The target is YagE, a putative 2-dehydro-3-deoxy-D-gluconate aldolase from a Clostridia bacterium. The site takes in strands and loops near both ends of the target sequence, along with a helix.

Target sequence: MKAKWLTPVVTAFDKDGNIDHQANKNVYDHLINGGIDGIVVMGSTGEFFTMTMEQKKELIKLAVEYVNKRTKVFIGTSCMSADETIELSNYAHEVGADAVMIISPYYFSISRESIELFYDMVADGTKANIYLYNFPDRTGYDLTPELTLSLVRKHKNIVGYKDTVTEMAIQELL

Starting minibinder, 65 residues: DELSVIVDLPPDVLAEFTLPDDALFPTVAVVRFDDGRTRDIELTYYDADGNEVGTERVRVTLPER

All structures and outcomes here come from computational prediction of the interface, not from measurement. Substitutions are always in the binder, and target residues are marked as such.

## Variant 1

What does I6P+A15Y+E16D+R65W do to the starting design?

Result: Predicted binding is greatly reduced, and no reliable pose emerges. I6 forms backbone hydrogen bonds with target Y161 and D163. Proline lacks an amide hydrogen and may disrupt this strand pairing, though the other substitutions could contribute.

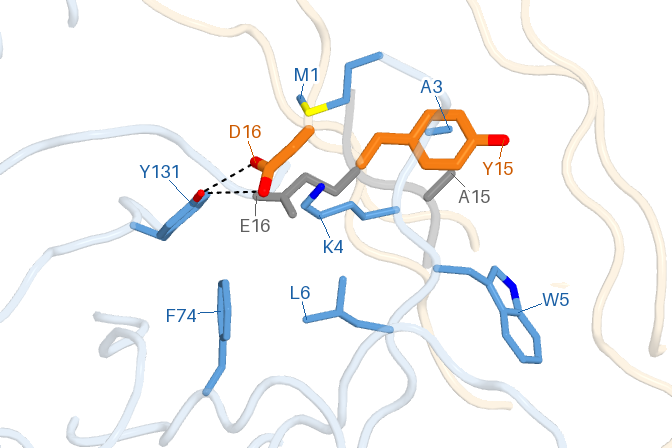
E16D+A15Y near target K4, W5 and Y131, with old side chains gray, new ones orange and target residues blue. In every panel, a dashed line is a polar contact in that particular model; the discussion ignores those that don't recur across predictions.

## Variant 2

How does the conservative pair D8N+V30I fare?

Result: Predicted affinity is lower. Neutral asparagine gives up the salt bridge from D8 to target K162, a possible cause, and L3 loses its packing against target V159. Position 30 only grazes the target with either side chain.

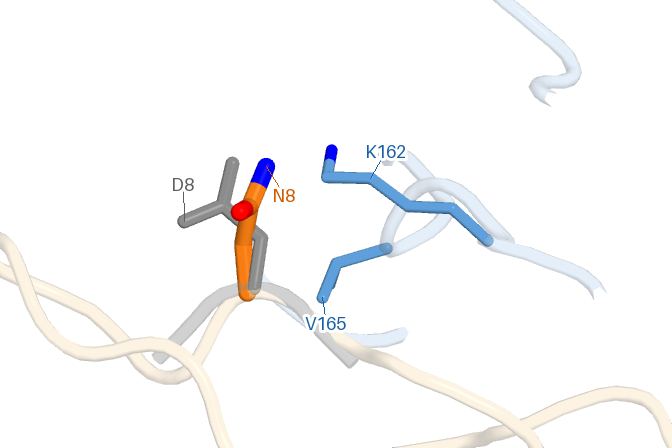
D8N beside target K162 and V165.

## Variant 3

What follows from F25L+A29R, in the binder's third strand?

Result: The modelled interface deteriorates sharply. F25 rests against target T148, L149 and Y161, while A29 lies at the fringe. The variant cannot be placed reliably, so contacts do not explain the loss.

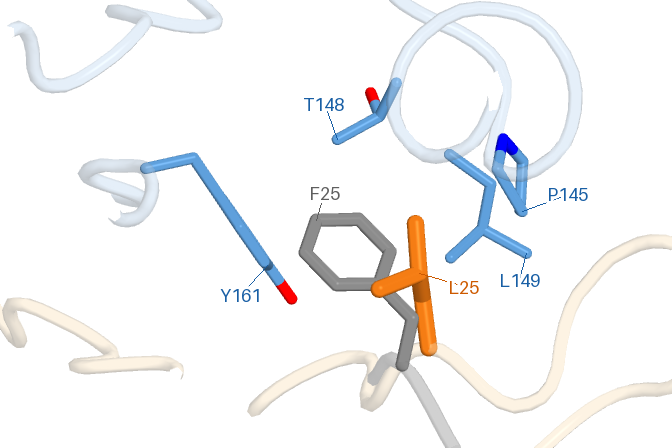
F25L among target P145, T148, L149 and Y161.

## Variant 4

Does shifting charge with D12N+E56K matter?

Result: The variant is predicted to bind worse. Before and after, position 12 skims target T7 and P8, and position 56 skims target M1, leaving the cause unclear.

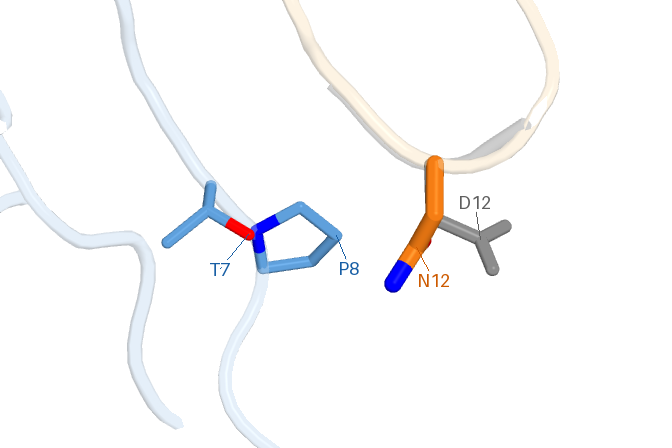
D12N beside target T7 and P8.

## Variant 5

What is the effect of D8G+D12E+V58A+L62E?

Result: Predicted affinity decreases, and the pose is uncertain. In the running best, D8 pairs with target K162, V58 meets target M1, and L62 lies against target W5. Removing a salt bridge, shrinking a nonpolar contact or putting charge beside tryptophan could each be costly.

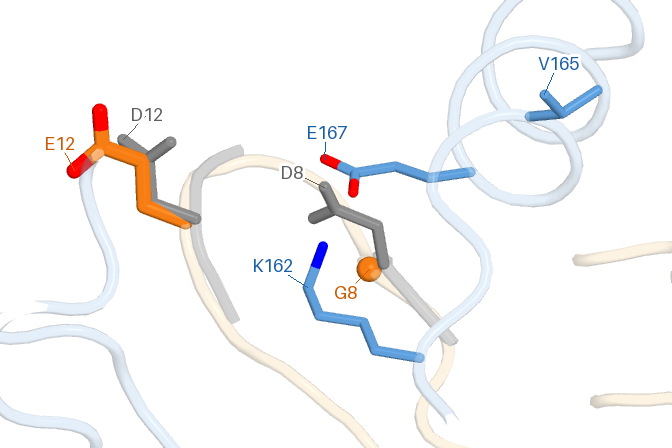
D8G+D12E with target K162, V165 and E167.

## Variant 6

How does the binder respond to E16M+F17R+T18W+F25H?

Result: Predicted affinity is much lower, with no dependable pose. E16 hydrogen-bonds to target Y131, F17 covers the target's first three residues, and F25 meets its helix. Changing the chemistry of all three may remove too much support.

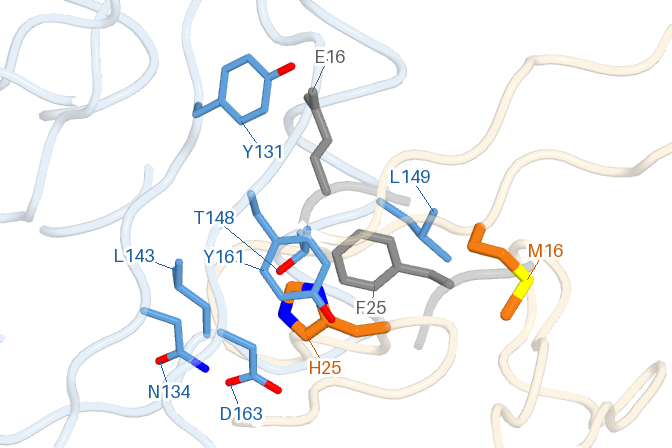
E16M+F25H laid onto the earlier pose, near target Y131, L149 and Y161.

## Variant 7

What happens with P26A+L43F?

Result: The modelled interface improves, making this the running best. A26 keeps the backbone hydrogen bond to target Y161, and F43 still contacts target M1. Elsewhere, V30 gains a backbone hydrogen bond with target M168, and V31 and R32 settle against target Q171 and E167, although L3 and Y46 lose some packing. Removing proline may let the third strand fit better, but neither substitution is tested alone.

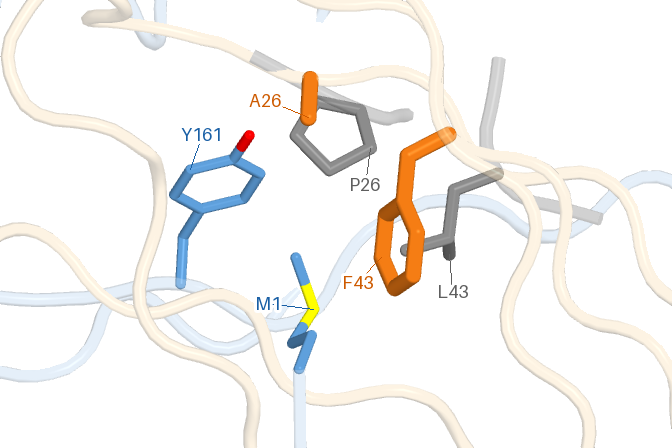
P26A+L43F with target Y161 and M1.

## Variant 8

Do the small changes in V7L+E16D make a difference?

Result: Predicted binding is strongly reduced, and the binder has no trustworthy placement. V7 hardly reaches the target, whereas E16 lies against target L6 and hydrogen-bonds to target Y131. Aspartate keeps the charge but may be too short for these contacts.

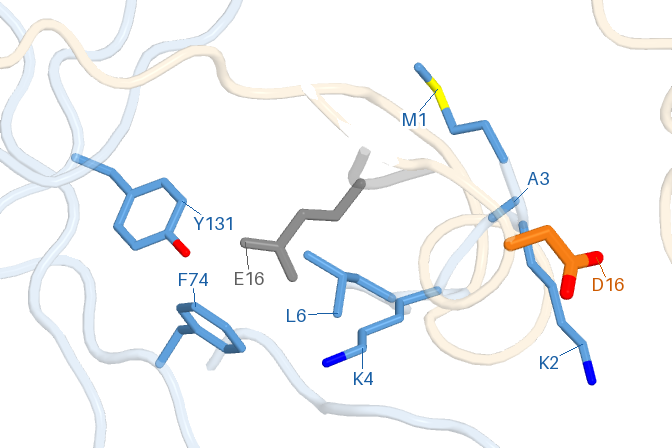
E16D laid onto the earlier pose, near target K4, L6 and Y131.

## Variant 9

What about E16D+D34Y+D47K+L62M?

Result: This variant is predicted to bind far worse, without a reliable pose. It alters D34, whose backbone pairs with target Q171, and L62, beside target W5. Still, E16D recurs in three large losses, which casts suspicion on the shorter acid.

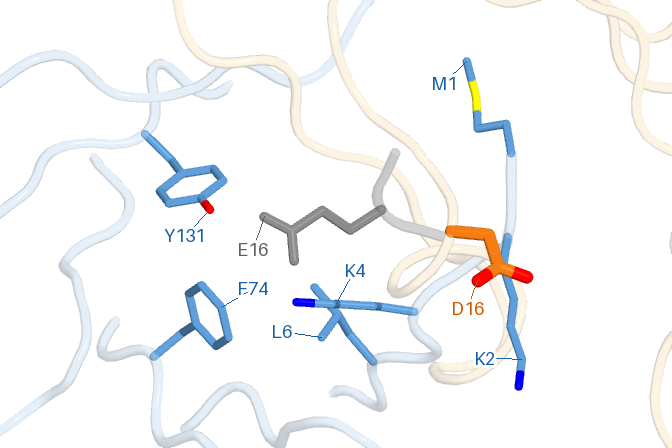
E16D laid onto the earlier pose, with target L6, F74 and Y131.

## Variant 10

Where does L3K+S4R+D8N+F25L lead?

Result: Predicted affinity increases, and all four substitutions carry forward. K3 retains packing against target V152 and V159 and adds a hydrogen bond to the backbone of target I158, a role suited to lysine's long chain and polar tip. L25 adds contact with target L149, and R4 preserves the strand pairing. D8 by now only rests against target K162, as does N8, so that swap sacrifices no salt bridge.

Elsewhere, A48 gains a backbone hydrogen bond to target R153, while binder residues 32 to 34 lose contacts. No single substitution can take the credit.

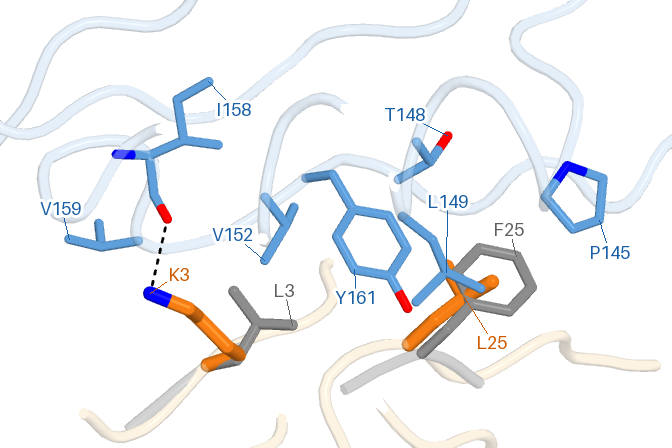
F25L+L3K near target L149, V152, I158 and Y161.

## Variant 11

What do the two tryptophans of F33W+D34W bring?

Result: Predicted binding is essentially unchanged, so the running best stays. W34 lies against target E172 and L173, while W33 only brushes the latter. Extra bulk at the target's chain end seems to offer little.

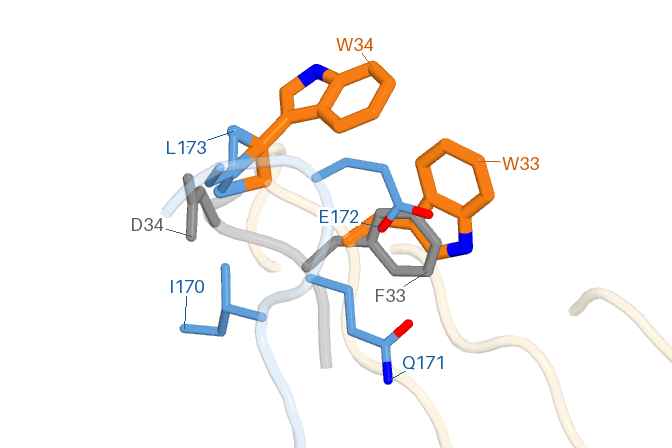
F33W+D34W beside target I170, Q171, E172 and L173.

## Variant 12

How does D12G+A29R compare?

Result: Predicted binding is improved, giving a new running best. R29 forms a salt bridge with target E167, where alanine made no lasting contact, and G12, in a loop, stays clear of the target. The charge pair is a plausible cause, though it is not isolated. F25L and A29R, unfavorable together in variant 3, are now both present, so their effect apparently depends on the surrounding sequence.

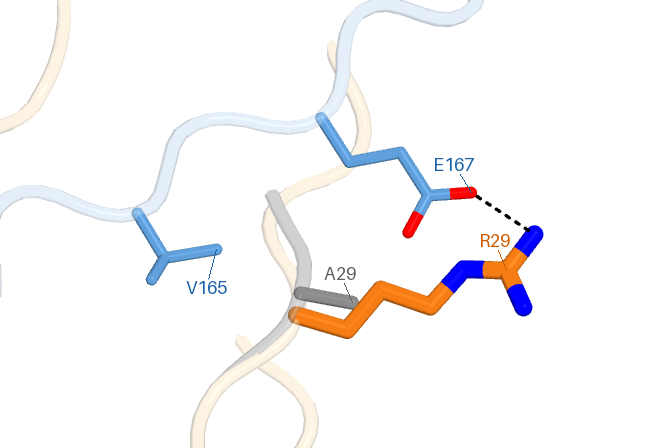
A29R near target V165 and E167.

## Variant 13

What does L14Y+E16P do in the second strand?

Result: Predicted affinity decreases steeply, and no pose is convincing. The backbones of L14 and E16 pair with target L6 and K4. Proline probably disturbs that pairing and cannot hydrogen-bond to target Y131 through its side chain, while tyrosine may crowd target L6 and P8.

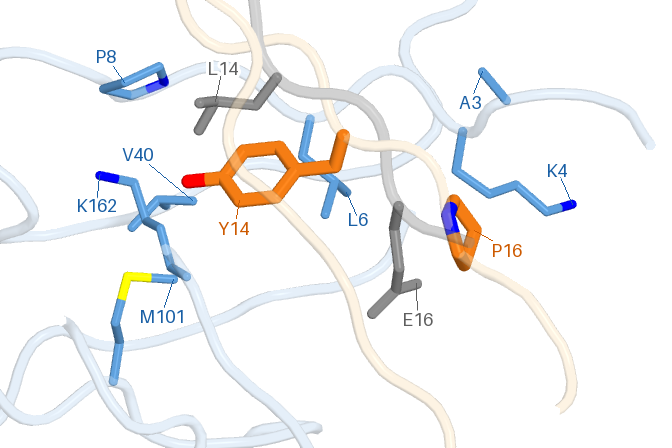
L14Y+E16P among target K4, L6 and P8.

## Variant 14

Does R4T+T61V help or hurt?

Result: The modelled interface deteriorates. T4 keeps the backbone pairing and removes a like charge near target K72, but trades packing against target Y131 for a hydrogen bond. Position 61 remains marginal, so the lost packing may be what matters.

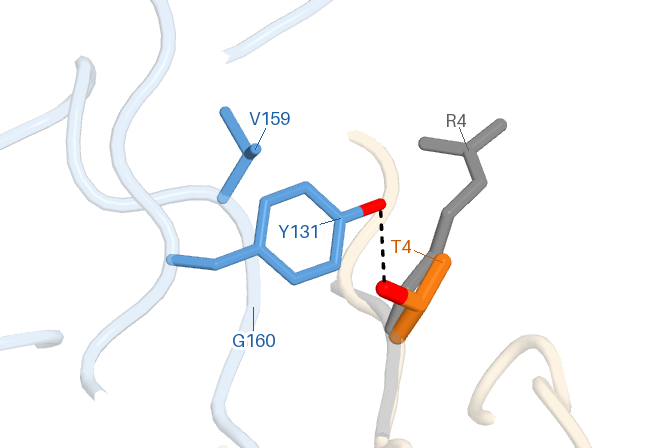
R4T beside target Y131, V159 and G160.

## Variant 15

What comes of V30I+N51R?

Result: Predicted affinity is about the same, and neither substitution is kept. Position 30 makes only glancing contact, and loop position 51 makes no consistent contact with either side chain.

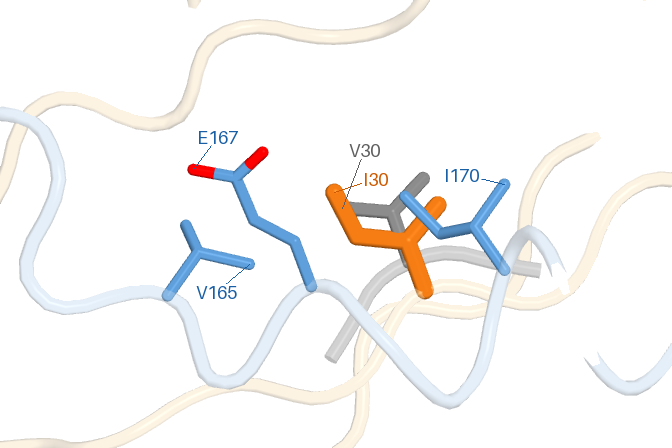
V30I near target V165, E167 and I170.

## Variant 16

How does E16M+L25F turn out?

Result: Predicted binding is reduced. M16 keeps the backbone bond to target K4 and extends its packing to target K4 and F74, but loses the hydrogen bond to target Y131. F25 loses contact with target L149, as does T27 with target P145. Either substitution could be responsible.

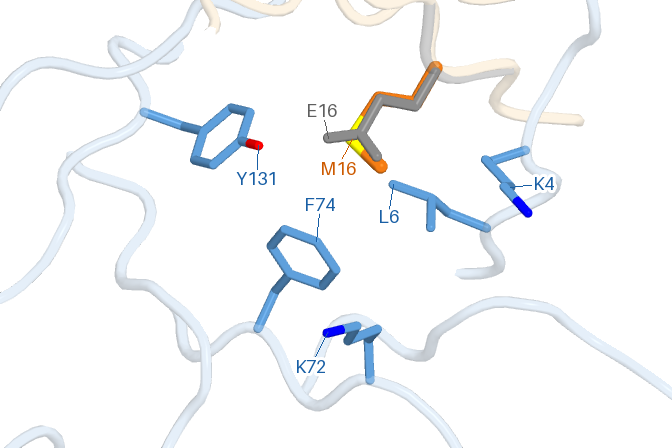
E16M among target K4, L6, F74 and Y131.

## Variant 17

What changes with K3N+L25F+V31T+D34V?

Result: The modelled interface deteriorates greatly. N3 loses lysine's packing and hydrogen bond, T31 and V34 let go of target Q171, and V60 leaves target W5. F25 meets the same target residues as leucine, so the losses elsewhere are the likelier explanation.

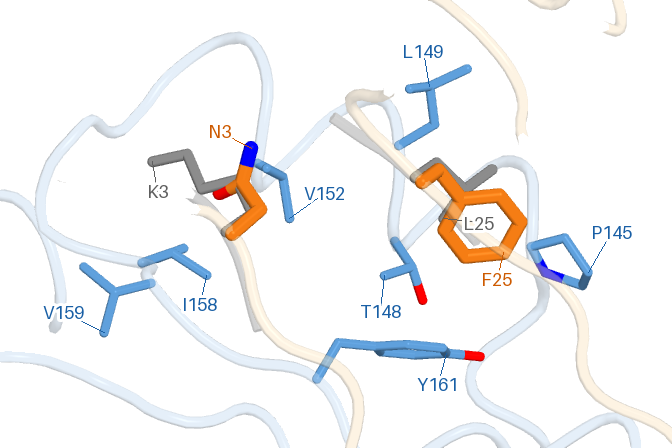
L25F+K3N near target L149, V152, I158 and Y161.

## What the target wants

The overall best is variant 12, which is predicted to bind far better than the start. In total it carries L3K+S4R+D8N+D12G+F25L+P26A+A29R+L43F.

Final sequence: DEKRVIVNLPPGVLAEFTLPDDALLATVRVVRFDDGRTRDIEFTYYDADGNEVGTERVRVTLPER

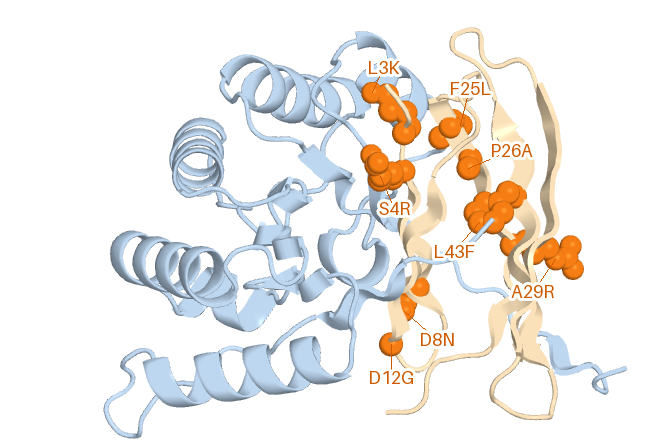
The final complex, with the target pale blue, the binder pale orange and side chains that differ from the start as orange spheres.

The predictions favor a binder whose backbone pairs with the target: positions 4 and 6 with target V159, Y161 and D163, positions 14 and 16 with target L6 and K4, and positions 32 and 34 with target A169 and Q171. Nonpolar side chains complete the fit. L9, V13, A15, V60, L62 and P63 surround target W5, F17, F43 and V58 cover target M1, and L24 and L25 meet the target helix.

Glutamate appears preferred at 16, where it reaches target Y131, since every variant replacing it is predicted to bind worse. The predictions also favor long side chains with polar tips at 3 and 4, alanine at 26, and arginine at 29 facing target E167, although each arrived with other substitutions. They argue against proline in the paired strands, a shorter acid at 16, and charge in the nonpolar patches, and they show no clear benefit from extra bulk at 33 and 34.